Mutations in a nanobody directed against thioredoxin

Target, thioredoxin: MAIDKVSDQSFDQDVLKSGSPVVVDFWAEWCGPCRMVAPILDEVSEELGDKLKIVKLNVDENPETASKYGIMSIPTLLLFKDGKIASRQVGAAPKAKLVQWINTSI

Starting nanobody, numbered sequentially along the chain: DVQLVESGGGLVQPGGSLRLSCAASGFTLDDYSMGWFRQAPGKEREFIGSIKWSDGTTFYAVSEKGRFTISRDNSKNTLYLQMNSLRPEDTAVYYCAAWDRRSDRLWYYWGQGTLVTVSS

A model of the two together, with the target as the first chain:
Amino acid sequence: MAIDKVSDQSFDQDVLKSGSPVVVDFWAEWCGPCRMVAPILDEVSEELGDKLKIVKLNVDENPETASKYGIMSIPTLLLFKDGKIASRQVGAAPKAKLVQWINTSI
Amino acid sequence: DVQLVESGGGLVQPGGSLRLSCAASGFTLDDYSMGWFRQAPGKEREFIGSIKWSDGTTFYAVSEKGRFTISRDNSKNTLYLQMNSLRPEDTAVYYCAAWDRRSDRLWYYWGQGTLVTVSS
Repeated sequence: MAIDKVSDQSFDQDVLKSGSPVVVDFWAEWCGPCRMVAPILDEVSEELGDKLKIVKLNVDENPETASKYGIMSIPTLLLFKDGKIASRQVGAAPKAKLVQWINTSI
Repeated sequence: DVQLVESGGGLVQPGGSLRLSCAASGFTLDDYSMGWFRQAPGKEREFIGSIKWSDGTTFYAVSEKGRFTISRDNSKNTLYLQMNSLRPEDTAVYYCAAWDRRSDRLWYYWGQGTLVTVSS
């Protein structure tokens, strides 16, 4: 299941005004650990279904949002709930840790 | 040793123009994405725009209304910010920043900043 991308232009509508919790994956093509996290996020998205939405944001192409939320390293996952950051997960992590982190935060 | 040095700031009247320069050393421009930020007194630092390492594609803040243009000159290892139609609310310290495309550390390198004051 493909994870939709968001941009500096779409972030307000797709993330901040979303009716569901949203996990945003901050990534770049050159980032090795980001490539390791991608298939894990596909699995998490399938397991958690309609409980949340997972999207990705390329930091090379969308520097404004990355800067606004203080993204100092990638991969970084931000969990948004009702238009506000509810939690942050920095770095790659196994599926079980990501599912636990999300369930604790939503 | 990566260093960024901004210049070109100063006092300018509303409606005026300034060109800021960011002289880079310790790397070539095509290895780093570079950008301009500013911080007005009492406000959070805000993104103005950036230029991508690979092909020089520029990205501007969503709120940007076309008054500012970013360019680079690889032969001089320098990033520029052309600012036109300046307004008092553009008064801020302007920073050049860079991010090594091979690193997971975003916007890690910063200059000292150059002050732009727009006042009649």

All structures and outcomes described here were predicted computationally and have not been verified by measurement.

With Arg101→Thr + Arg105→Val, the binder was predicted to hold the target far less firmly than its parent, the starting design. These CDR3 arginines had only grazed target Trp30 and Met72, respectively. The variant could not be placed reliably, so the cause remained unclear.

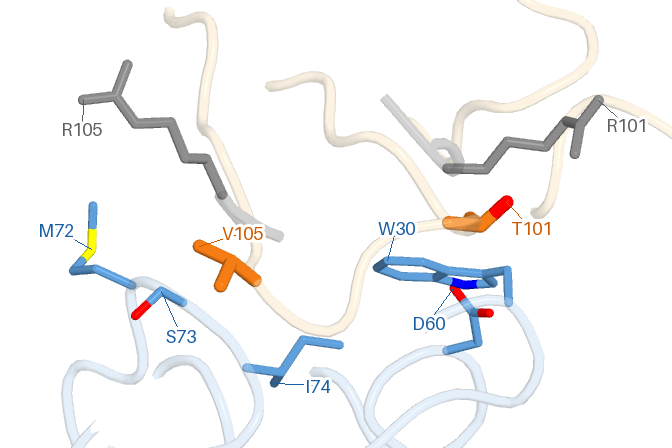
Arg101→Thr + Arg105→Val overlaid on the parent's pose, with old side chains gray, new ones orange, and target Trp30, Asp60, Met72, Ser73 and Ile74 blue. Throughout, dashed lines are the polar contacts of just the one model drawn; the description keeps to bonds found in a majority of the models.

Arg102→Ser + Asp104→Ile was predicted to make little difference to binding. In CDR3, Ser102 brushed target Trp30, while Ile104 kept the backbone-to-backbone hydrogen bond to target Ile74, suggesting that this bond did not require aspartate.

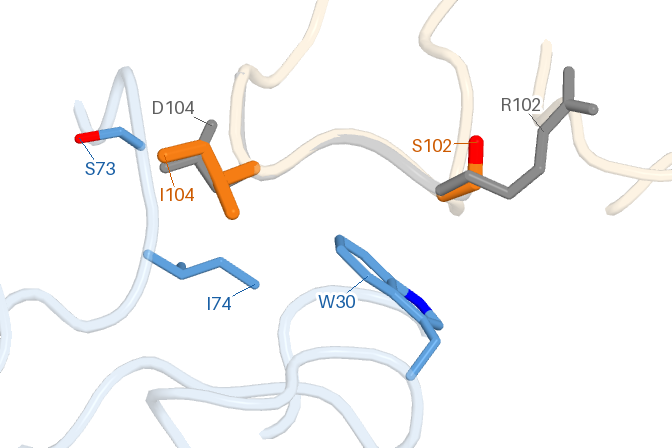
Arg102→Ser + Asp104→Ile with target Trp30, Ser73 and Ile74.

The binder with Trp99→Gln roughly matched the parent in predicted binding. The CDR3 tryptophan had lightly touched target Trp30, Val59 and Asp60. Glutamine packed against Trp30, but binder Phe37 lost its contact with target Ser67, possibly offsetting the gain.

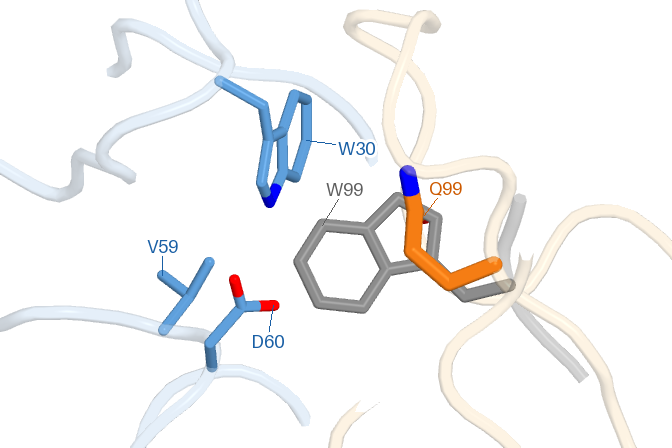
Trp99→Gln with target Trp30, Val59 and Asp60.

Phe59→Trp on the binder sent computed binding sharply down. The CDR2 phenylalanine had rested against target Glu61. No reliable pose emerged for the variant, leaving crowding by the larger ring a conjecture.

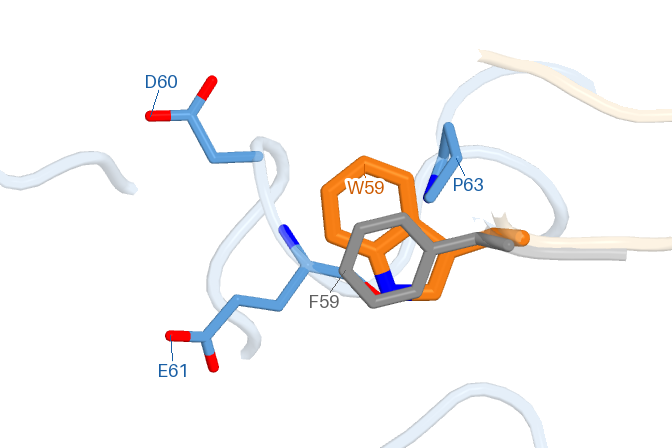
Phe59→Trp with target Asp60, Glu61 and Pro63.

The Arg101→Asn + Leu106→Asp change hurt predicted binding. Leu106 of CDR3 had nestled among target Val59, Ile71, Met72 and Ile74, with a backbone hydrogen bond to Met72. A carboxylate would probably suit this hydrophobic patch poorly, but the pose was uncertain and neither mutation was tested alone.

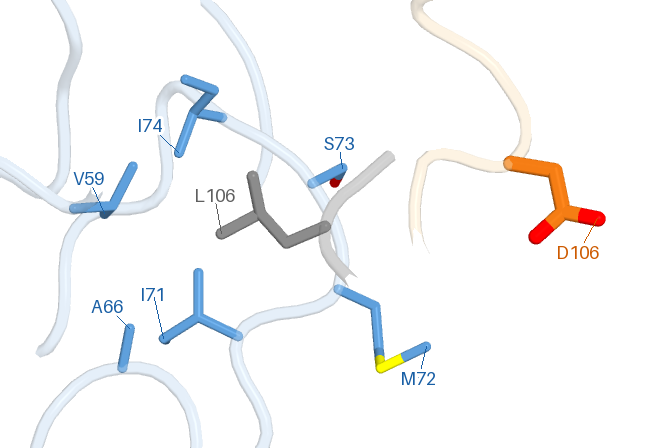
Leu106→Asp overlaid on the parent's pose, with target Val59, Ile71, Met72 and Ile74.

Bearing Trp107→Ser, the binder was predicted to bind with about the same strength. This CDR3 position lost its packing against target Pro63, while binder Lys52 gained packing against target Glu61. The large ring appeared dispensable in this parent.

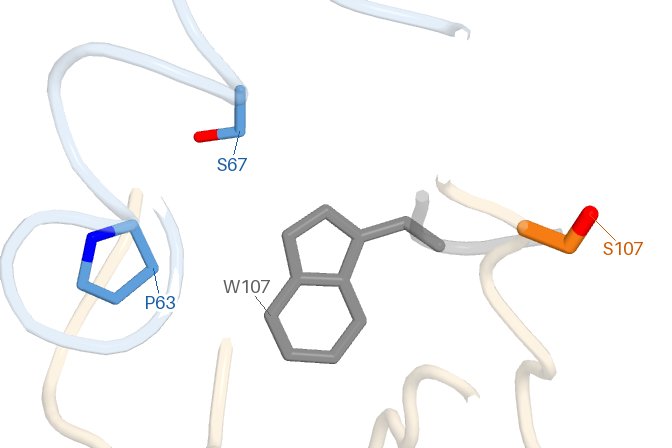
Trp107→Ser with target Pro63 and Ser67.

With Phe59→Leu + Ser103→Asp, the modelled binder held the target far less firmly. The mutations removed the aromatic ring beside target Glu61 and put a charge where CDR3 had skimmed target Trp30. No dependable pose was obtained, and their effects could not be separated.

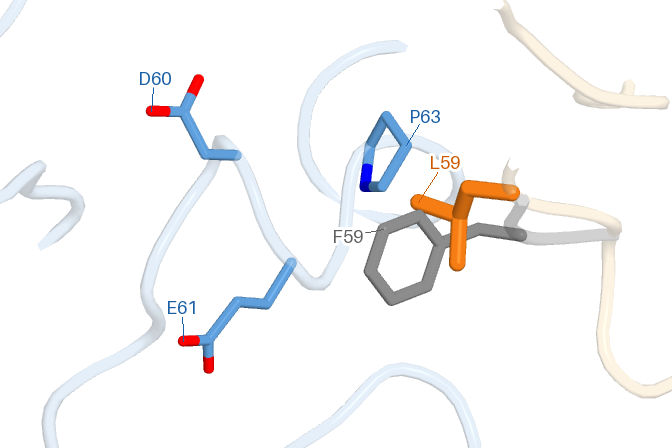
Phe59→Leu with target Asp60, Glu61 and Pro63.

Trp99→Tyr was predicted to make binding stronger, and this variant became the parent. Where tryptophan had made only glancing contacts, tyrosine hydrogen-bonded to target Asp60, suggesting that its hydroxyl suited this acidic loop. Binder Ala61 also gained packing against target Glu64, although binder Lys52 lost its salt bridge to target Glu61.

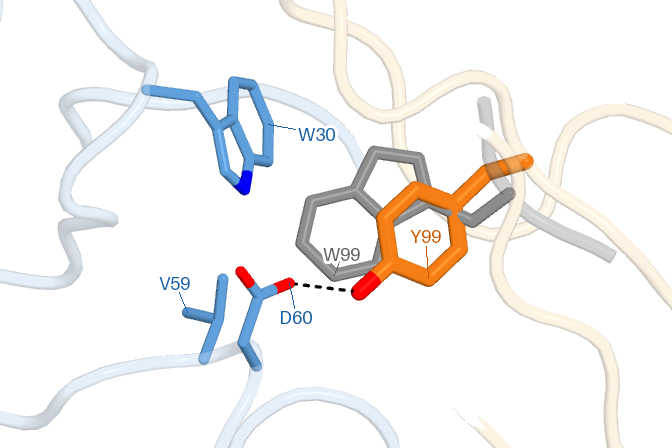
Trp99→Tyr with target Trp30, Val59 and Asp60.

The binder with Leu106→Trp underperformed the new parent in predicted binding. Tryptophan kept the backbone bond to target Met72 and reached the target helix at Pro63, Ala66 and Ser67, but lost contact with target Ile71. Fit within the hydrophobic patch seemed to matter more than reach.

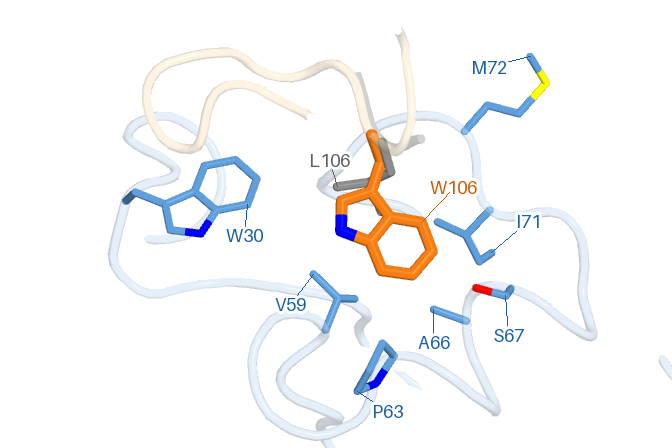
Leu106→Trp with target Trp30, Val59, Pro63, Ala66, Ser67, Ile71 and Met72.

Ser50→Phe in CDR2 brought computed binding far below the parent's. The ring packed against target Pro63, which serine had scarcely reached, and binder Arg101 gained a backbone hydrogen bond to target Trp30. Binder Ala61, however, lost contact with target Glu64. The bulk may have disturbed the fit against this helix, though the contacts did not explain so large a drop.

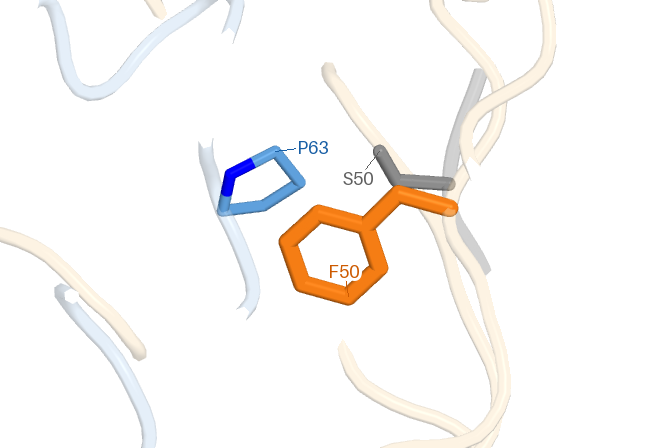
Ser50→Phe with target Pro63.

The Lys52→Arg + Asp104→Thr change helped predicted binding and was carried forward. In this parent, Lys52 of CDR2 had no stable partner, whereas arginine formed a salt bridge with target Asp60. Thr104 kept the backbone bond to target Ile74 and added packing against it, while binder Tyr99 settled against target Trp30. Arginine's longer reach and threonine's methyl group were both plausible contributors, but neither mutation was isolated.

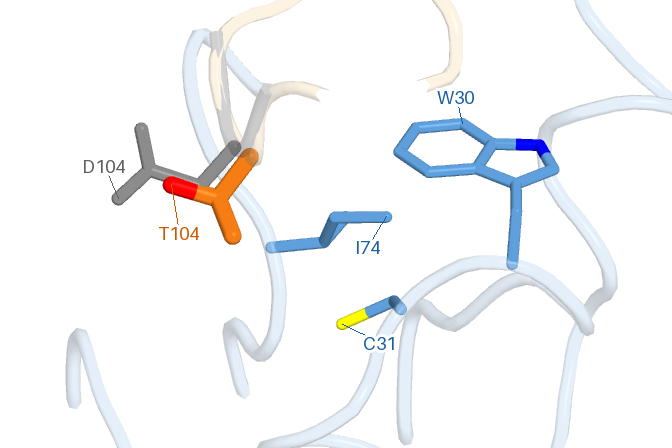
Asp104→Thr with target Trp30, Cys31 and Ile74.

Bearing Leu29→Ser, the binder was predicted to bind more strongly, and it became the parent. Neither residue at this CDR1 position made lasting contact with the target. Binder Arg52 gained a hydrogen bond to the backbone of target Asp60, while binder Leu106 lost packing against target Met72. The benefit was presumably indirect, perhaps arising from a shift in the binding loops.

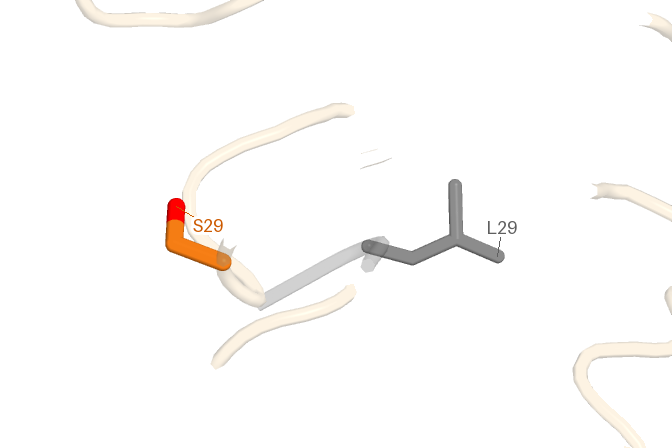
Leu29→Ser, with the old binder overlaid on the new pose and no target residue near enough to draw.

With Ser103→Phe, the binder was expected to hold the target less firmly. Like serine, phenylalanine only brushed target Trp30. Binder Arg52 lost both its bond to the target Asp60 backbone and a salt bridge to target Glu61, which may have outweighed packing gained by binder Ala61 and Leu106.

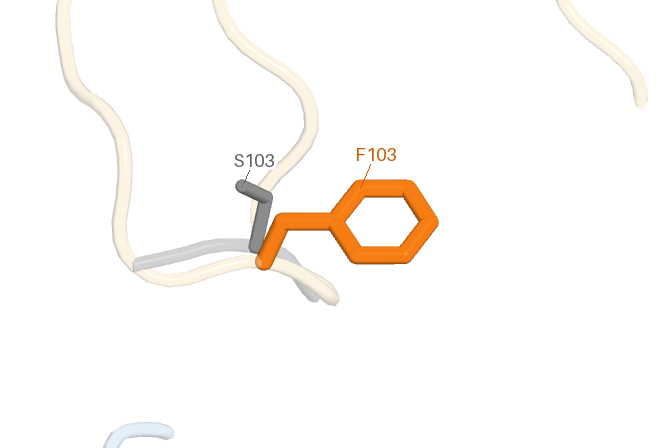
Ser103→Phe, with no target residue near enough to draw.

Phe59→Thr was predicted to make binding weaker. Phenylalanine had spanned target Glu61 and Pro63 in this parent, but threonine reached only Pro63, and binder Arg52 again lost its bonds to target Glu61 and the Asp60 backbone. Together with the earlier replacements, this suggested that phenylalanine's size and shape suited the site.

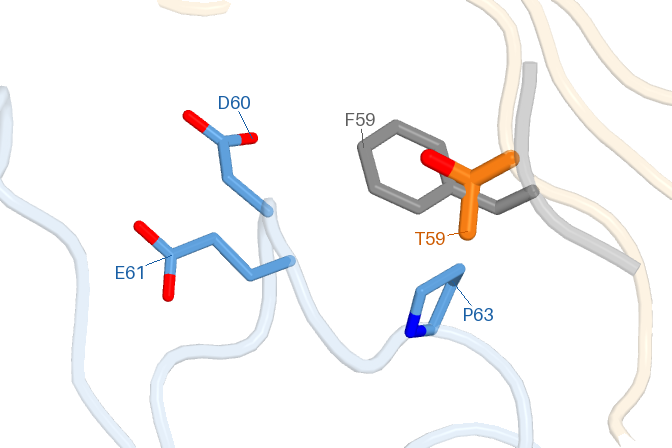
Phe59→Thr with target Asp60, Glu61 and Pro63.

The binder with Trp107→Val fell far short of the parent in predicted binding. Tryptophan now hydrogen-bonded to target Ser67, whereas valine made no persistent contact. Target Asp60 also lost its salt bridge to binder Arg52 and its hydrogen bond to binder Tyr99. Since serine had been tolerated here earlier, either tryptophan mattered more in this parent or branched valine was particularly disruptive.

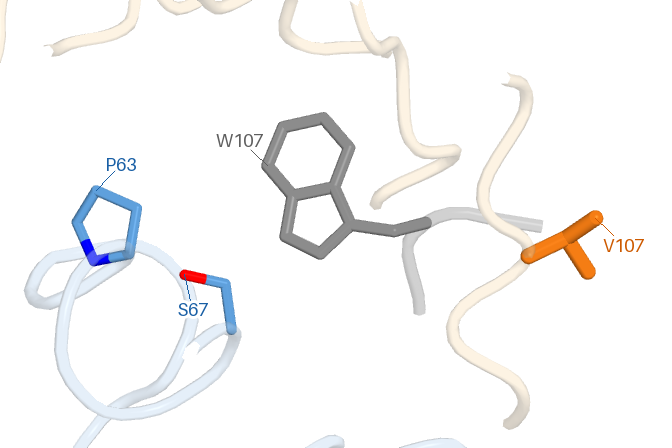
Trp107→Val with target Pro63 and Ser67.

Ser33→Asn in CDR1 left computed binding about level, and the parent was retained. Asparagine hydrogen-bonded to target Asp60, which serine had only grazed, but binder Tyr99 lost its own bond to that residue. One donor apparently replaced another.

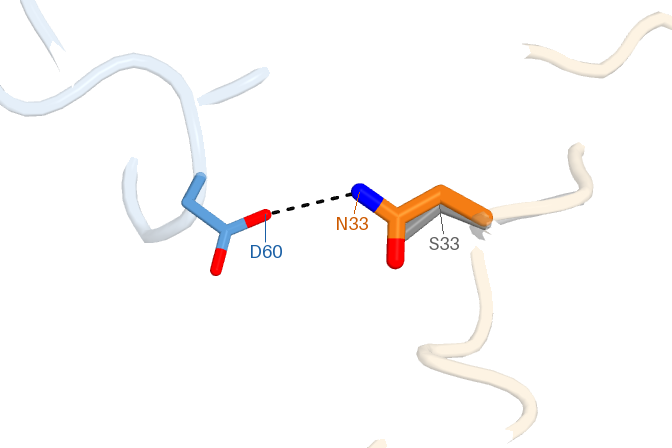
Ser33→Asn with target Asp60.

The Arg101→Glu + Arg105→Leu change greatly hurt predicted binding. In this parent, Arg101 lay against target Trp30 and formed a salt bridge with target Asp60. Glutamate kept the Trp30 contact but brought a negative charge close to Asp60, and binder Arg52 lost its bonds to target Asp60 and Glu61. Position 105 remained in marginal contact with target Met72 and Ser73. Charge repulsion was a likely cause, although a contribution from Arg105→Leu could not be excluded.

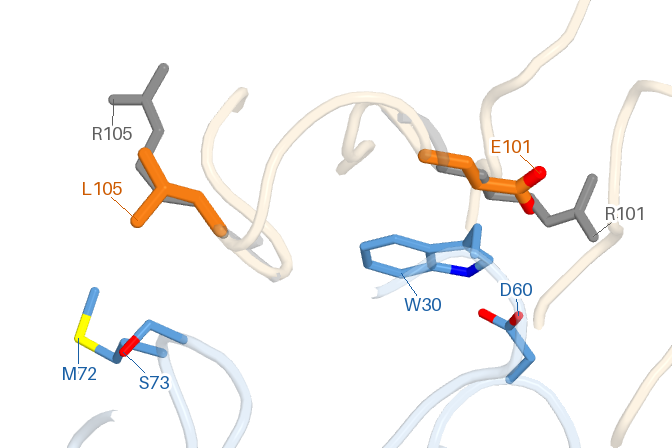
Arg101→Glu + Arg105→Leu with target Trp30, Asp60, Met72 and Ser73.

The best design overall carried Leu29→Ser + Lys52→Arg + Trp99→Tyr + Asp104→Thr. Its interface was modelled with confidence, and its predicted binding was far better than that of the starting nanobody.

Final sequence: DVQLVESGGGLVQPGGSLRLSCAASGFTSDDYSMGWFRQAPGKEREFIGSIRWSDGTTFYAVSEKGRFTISRDNSKNTLYLQMNSLRPEDTAVYYCAAYDRRSTRLWYYWGQGTLVTVSS

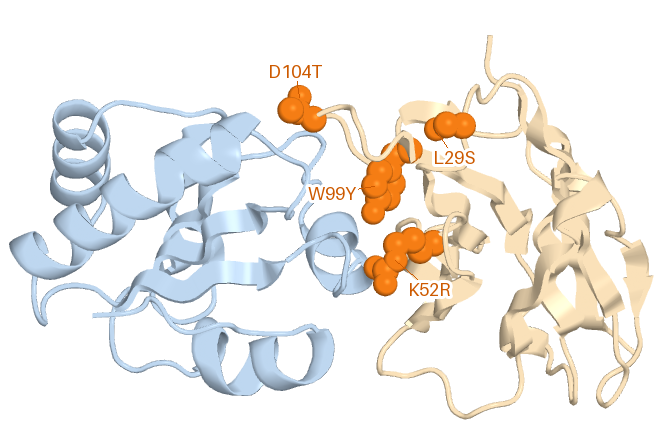
The final complex, with thioredoxin pale blue, the binder pale orange and side chains that differ from the start as orange spheres.

Taken together, the predictions favored positive charges and hydrogen-bond donors around the target's acidic Asp60–Glu61 loop, supplied by binder Arg52, Tyr99 and Arg101, the last two also packing against target Trp30. Along the target's Ile71–Ile74 loop, they favored backbone pairing through binder positions 104 and 106, with leucine at 106 in the hydrophobic patch. Position 104 was more permissive, with threonine adding packing. The target helix bearing Pro63, Glu64 and Ser67 was met by aromatic binder residues Phe37, Phe47, Phe59 and Trp107 and by the backbone of Val62, although framework positions 37, 47 and 62 were never varied. Away from the interface, serine was preferred to leucine at binder position 29.

The predictions disfavored added bulk at binder positions 50, 103 and 106, every tested replacement of Phe59, and valine at 107. On the less direct evidence of paired mutations, they also argued against acidic residues at 101 or 106 and against removing Arg101 and Arg105 together.